# A helical minibinder for a Nocardia phosphopantetheine-binding protein

The binder covers a helical surface of a phosphopantetheine-binding protein from Nocardia, where leucine, isoleucine and methionine side chains lie among polar and charged neighbours. Two binder helices and nearby loops meet this patch.

Target sequence: MSLRPPGRPPTLDEVRATLAAVLQREPEQIPENADLLDLGLDSLGMLRVINLWRRAGIRMALEDFTAEPTLAAWARHTRTSTDGPAHELETRTP

Starting binder: PPPVPLTEWNRRALDEFARLYLALGGDAARRRLYRALLRGFRRAFPRSSHSRFSPETRRVLAAV

Here is the predicted structure of the unmutated complex.
Amino acid sequence: MSLRPPGRPPTLDEVRATLAAVLQREPEQIPENADLLDLGLDSLGMLRVINLWRRAGIRMALEDFTAEPTLAAWARHTRTSTDGPAHELETRTP
Amino acid sequence: PPPVPLTEWNRRALDEFARLYLALGGDAARRRLYRALLRGFRRAFPRSSHSRFSPETRRVLAAV
């Protein structure tokens, strides 16, 4: 009755590379705070990213995905959502 | 484009997106965002699979 063990969270570079592949852009062309939907991420692209991260063991509330659809926010959420590894999380609100 | 299989996780995700859409009320910008996402999801999953969504989700998908 064990859950699937959590995989490692994606690094910022892995998040960036995933988005770059889905958007067909170079990774450095994705500004950290740009609206990913304005960059061309559509519903199927969003599902692709969500599924890649679910298979990596990342838990993420969907409202967080859509509240701030940016590279910086998604990278932050993926790091804080995987609390299985001993990450040194700061406070939840700076 | 080929149909996207409706996994258990994706079914749950769409039910959650529909619930969030209904909770937005009069926030037009966010409502437009969720409507666009929901229309894309509706297109991605065949209509025959829609019966597996909650009744609330089915109503939302029919309206967007």
């Amino acid at each position: 009755m064990s859950l699937r063990p959590p995989g490692r969270p994606p690094t910022l570079d892995e998040v960036r590379a995933t988005l770059a592949a889905v958007l067909q852009r170079e990774p450095e062309q994705i500004p950290e705070n740009a609206d990913l939907l304005d960059l061309g991420l559509d519903s199927l692209g969003m599902l692709r990213v969500i599924n890649l991260w679910r298979r990596a063991g990342i838990r993420m509330a969907l409202e967080d995905f859509t509240a701030e659809p940016t590279l910086a926010a998604w990278a932050r959420h993926t790091r804080t959502s995987t609390d299985g590894p001993a990450h040194e999380l700061e406070t939840r609100t700076p | 484009p080929p149909p996207v299989p409706l996994t258990e996780w994706n079914r749950r995700a769409l039910d959650e997106f529909a619930r969030l859409y209904l909770a937005l009320g009069g926030d037009a910008a966010r409502r437009r965002l969720y409507r666009a996402l929901l229309r894309g999801f509706r297109r991605a999953f065949p209509r025959s699979s829609h019966s597996r969504f909650s009744p609330e989700t089915r109503r939302v998908l029919a309206a967007v």

All structures and binding effects here are computed, not measured. Each trial edits the reference, the best design so far, which stays in place unless an edit is carried forward.

## Polar borders of the patch

Trial 1 makes N10L in the binder's first helix, where asparagine grazes target L47 and N51. Predicted affinity is lower. The variant has no reliable pose, but leucine may be ill suited to N51, an amide with which its side chain cannot hydrogen-bond.

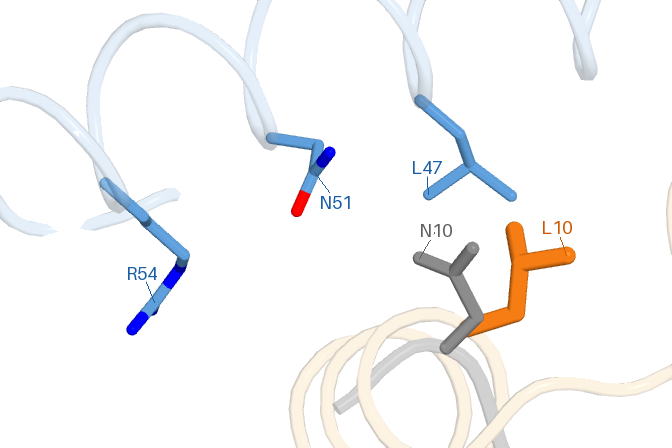
N10L near target L47, N51 and R54, with the old side chain gray, the new one orange and target residues blue. Dashes in these pictures mark polar contacts in a single prediction; the text counts only contacts that most of the models share.

Trial 2, R30L, replaces a second-helix arginine that rests against target A67. The variant is a far poorer predicted binder. Its placement is uncertain, though the loss suggests that arginine's reach or charge matters beyond simple nonpolar contact.

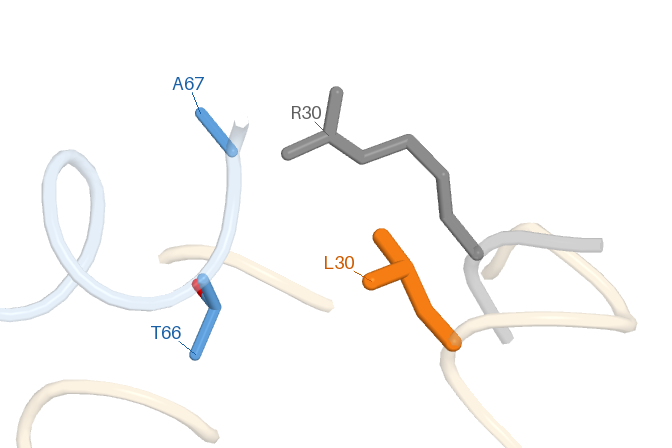
R30L, laid onto the reference pose, near target T66 and A67.

Trial 3 tests W9Y, at a first-helix tryptophan lying against target R54. Predicted affinity is about the same, and the reference stands. Tyrosine only brushes target N51, while binder F17 trades target T66 for I50. The tryptophan contact seems dispensable.

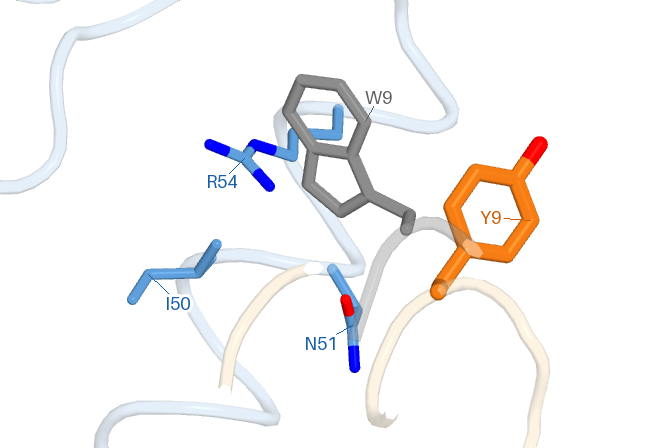
W9Y beside target I50, N51 and R54.

Trial 4, E16Y, changes a first-helix glutamate that touches target L62 and sits near the like charge of E63. The edit is predicted to be severely damaging. No dependable pose emerges; any relief of repulsion is perhaps outweighed by the ring's bulk.

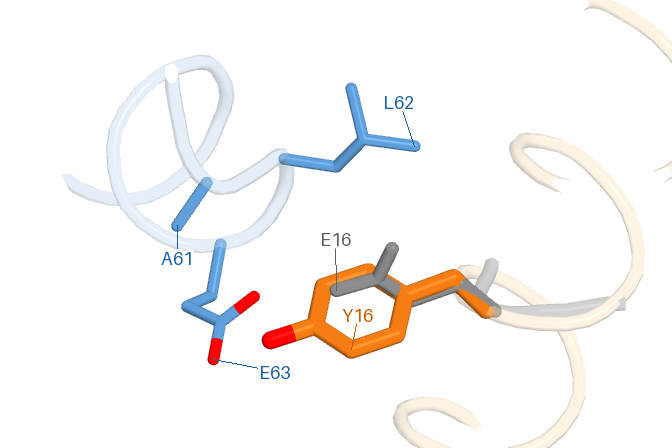
E16Y, laid onto the reference pose, near target A61, L62 and E63.

## Along the binder's second helix

Trial 5 makes A36R, where alanine only just reaches target S43. Predicted affinity is higher, and the edit is carried forward. Arginine lies against target L37, probably helped by its long aliphatic stem. Elsewhere, binder W9 gains contact with target N51, and binder F17 leaves target T66.

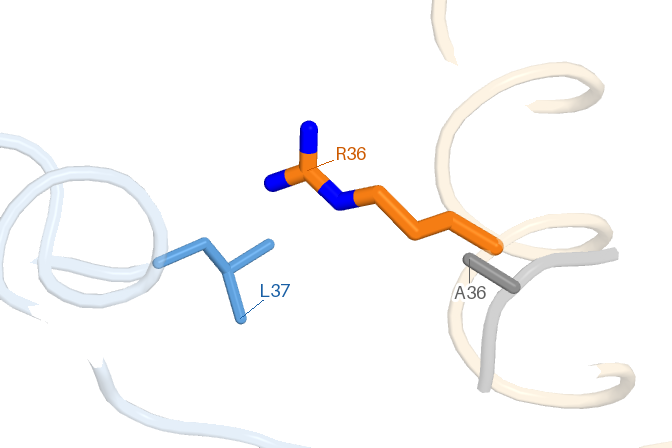
A36R beside target L37.

Trial 6, L37V, alters the binder's own L37, which contacts target M46 and makes a backbone hydrogen bond with target S43. This is expected to hurt. The bond survives but the M46 contact goes, suggesting that valine is too short. Among other shifts, binder N10 loses a hydrogen bond to target N51.

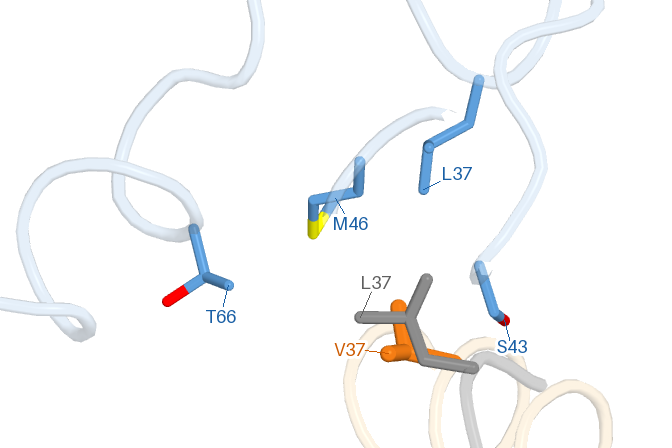
Binder L37V among target L37, S43, M46 and T66.

Trial 7 tests R30V, at the arginine touching target A67. Predicted affinity is far lower, and the binder cannot be placed reliably. Valine, like leucine, is shorter and uncharged, so these trials cannot separate length from charge.

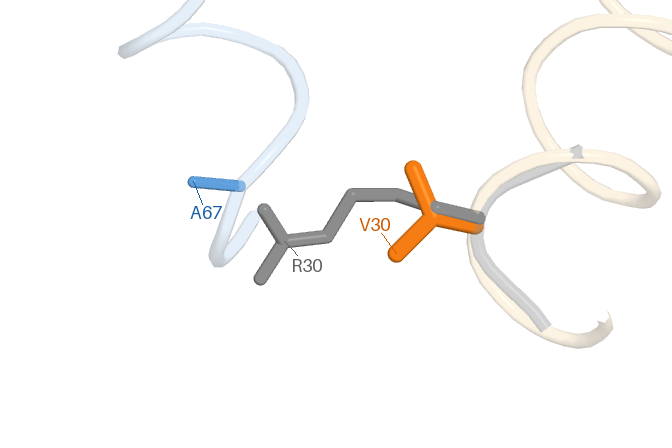
R30V, laid onto the reference pose, near target A67.

Trial 8, Y34K, replaces a tyrosine that both leans on target T66 and hydrogen-bonds to it. The result is a much poorer predicted binder, with no trustworthy pose. Flexible lysine presumably cannot stand in for a rigid ring with a well-positioned hydroxyl.

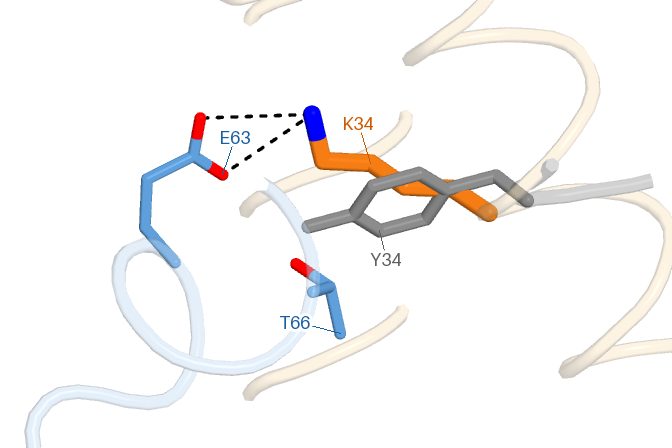
Y34K near target E63 and T66.

## The hydrophobic centre and its flanks

Trial 9 makes F17L in the first helix, where phenylalanine contacts target I50 and L62. The edit is expected to hurt greatly. Leucine keeps only L62, and among neighbouring rearrangements binder F45 loses target L47. The ring appears to bridge a gap that leucine cannot.

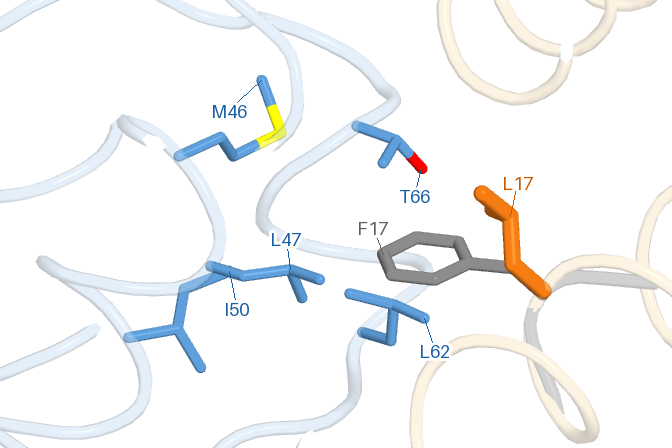
F17L among target M46, L47, I50, L62 and T66.

Trial 10, R36S, shortens the arginine lying along target L37. Predicted affinity is lower. Serine merely grazes target S43, as alanine did, and binder W9 loses target I50 and N51. The resemblance to alanine supports a need for reach here.

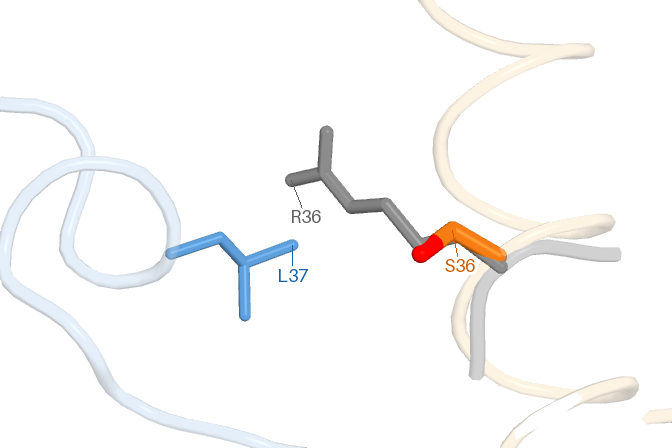
R36S beside target L37.

Trial 11 tests W9D, with tryptophan now touching target I50, N51 and R54. The edit is predicted to be tolerated, with no clear gain, and is not kept. Aspartate scarcely reaches N51, but binder E16 forms a salt bridge with R54, which may offset the lost packing.

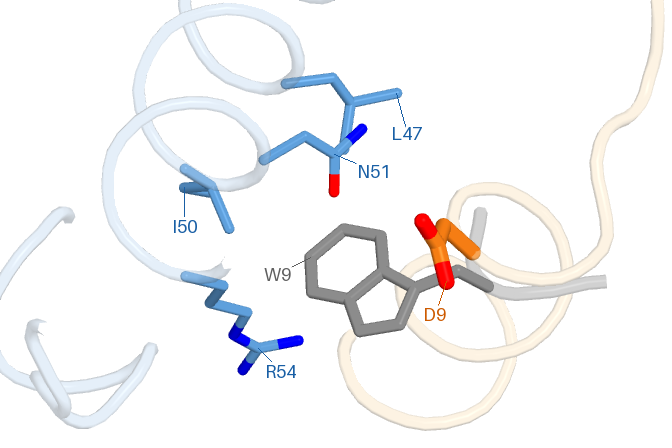
W9D near target L47, I50, N51 and R54.

Trial 12, F17H, returns to the phenylalanine spanning target I50 and L62. It is predicted to be highly damaging, and leaves the pose unresolved. Histidine is aromatic but smaller and more polar; taken with leucine, it suggests that both size and hydrophobicity count.

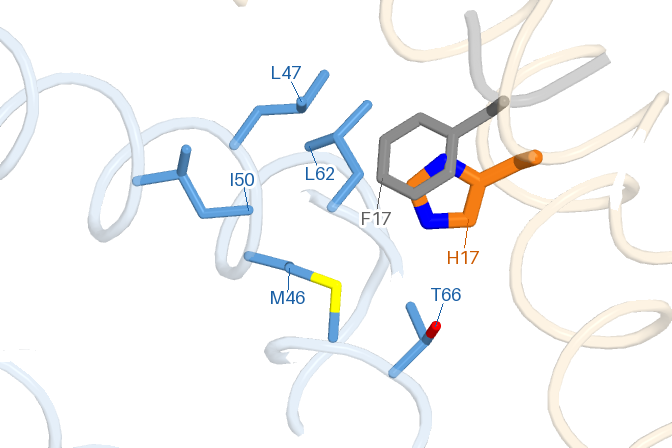
F17H among target M46, L47, I50, L62 and T66.

Trial 13 makes L14V, at a first-helix leucine in marginal contact with target L47. The variant is a better predicted binder and becomes the reference. Valine's contact is just as marginal, while binder N10 settles against L47 and binder W9 loses target I50. Valine's own contacts do not explain the gain, which may be indirect.

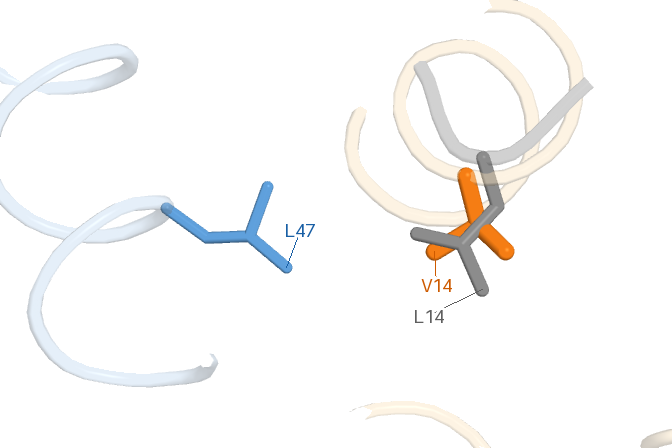
L14V near target L47.

## Along the target from S43 to N51

Trial 14, L37F, enlarges the binder leucine that touches target S43 and M46. Predicted affinity is lower. Phenylalanine keeps both contacts and the backbone hydrogen bond, and also reaches target L37. The contacts alone do not account for the loss, though crowding is possible.

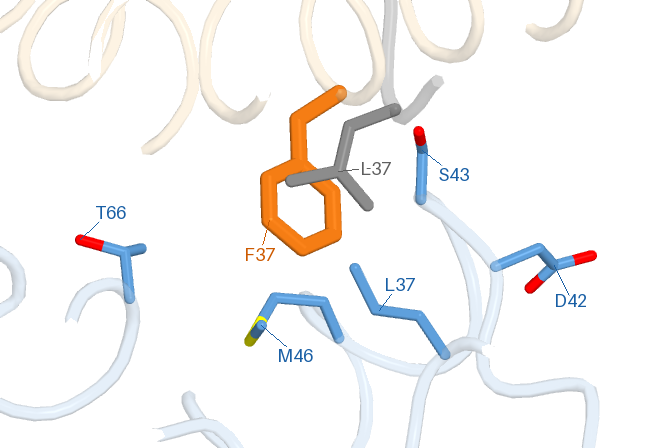
Binder L37F among target L37, D42, S43, M46 and T66.

Trial 15 tests L37D at the same leucine, beside target S43 and M46. This is expected to hurt badly. No reliable pose is found, but burying a carboxylate against methionine would probably carry a heavy cost in lost hydration.

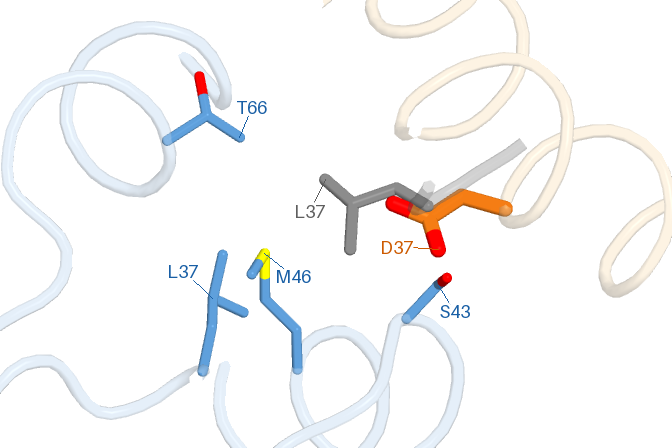
Binder L37D among target L37, S43, M46 and T66.

Trial 16, A13N, changes a first-helix alanine that lightly brushes target L47 and L62. Predicted affinity is far higher, and the edit joins the reference. Asparagine fits against both leucines and hydrogen-bonds to target N51. It likely fills spare room while finding a partner for its amide.

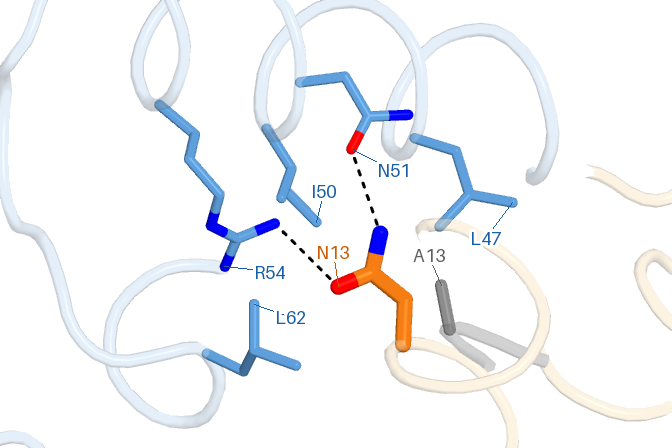
A13N among target L47, I50, N51, R54 and L62.

Trial 17 makes L37Q, where leucine still meets target S43 and M46. The variant is a far poorer predicted binder. Glutamine retains the backbone bond and the M46 contact and adds a hydrogen bond to S43. However, binder F17 loses target I50, and binder R36 loses a hydrogen bond to the backbone of target L37. The added bond apparently cannot repay these losses and the burial of a polar group.

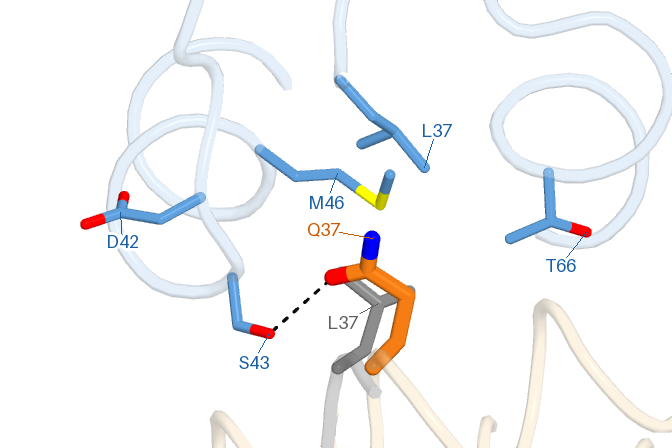
Binder L37Q among target L37, D42, S43, M46 and T66.

Trial 18 repeats L37V in the current reference, at the leucine contacting target S43 and M46. Predicted affinity is again lower. Valine keeps the backbone bond and, this time, M46, but no longer nestles against S43; binder L33 gains target P69. Losing M46 therefore cannot be the whole explanation, and valine's shorter, branched shape probably fits less well overall.

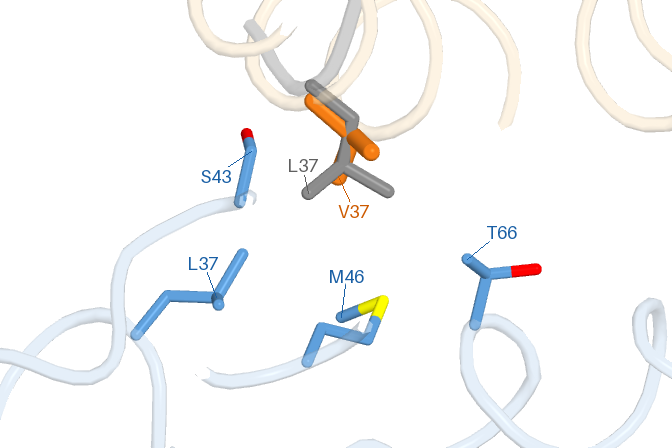
Binder L37V near target L37, S43, M46 and T66.

Trial 19, F41A, replaces a second-helix phenylalanine resting on target S43 and L47. The edit is predicted to be very damaging. Alanine retains only a faint contact with S43, presumably leaving a gap over hydrophobic L47.

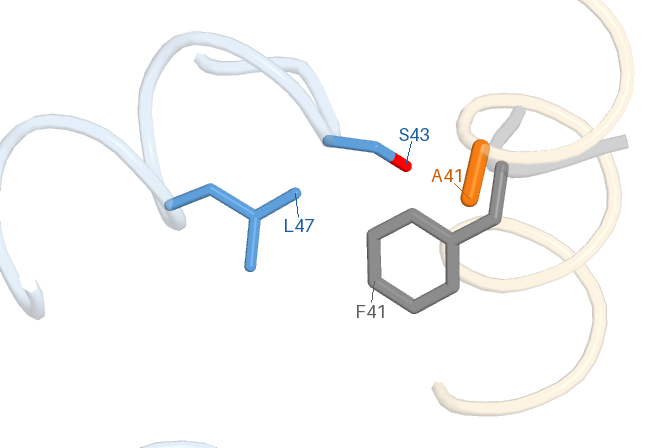
F41A beside target S43 and L47.

## The whole interface

The best design is that of trial 16. It carries A13N/L14V/A36R, has a confidently modelled interface and is a far better predicted binder than the start.

Final binder: PPPVPLTEWNRRNVDEFARLYLALGGDAARRRLYRRLLRGFRRAFPRSSHSRFSPETRRVLAAV

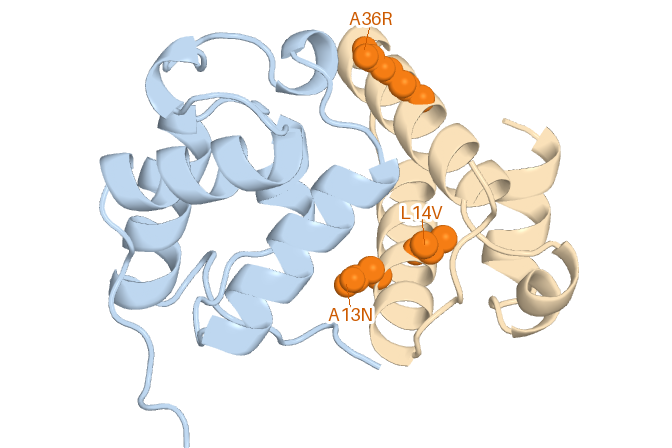
The final complex, with the target pale blue, the binder pale orange and the side chains of A13N/L14V/A36R as orange spheres.

The predictions favor a closely fitted hydrophobic centre on the binder: phenylalanine at 17 across target I50 and L62, phenylalanine at 41 over target S43 and L47, and leucine at 37 against target S43 and M46. Smaller replacements for either ring are disfavored. At binder position 37, changing the nonpolar shape is expected to hurt, and introducing aspartate or glutamine to hurt much more.

Around this centre, the predictions favor binder side chains that both pack and hydrogen-bond: asparagines at 10 and 13 facing target N51, tyrosine at 34 on target T66, and arginine at 36 reaching target L37. They also favor keeping binder R30 and E16, avoiding shorter nonpolar residues at the former and tyrosine at the latter. Valine is preferred to leucine at binder position 14, while position 9 accepts quite different side chains with little change in predicted affinity.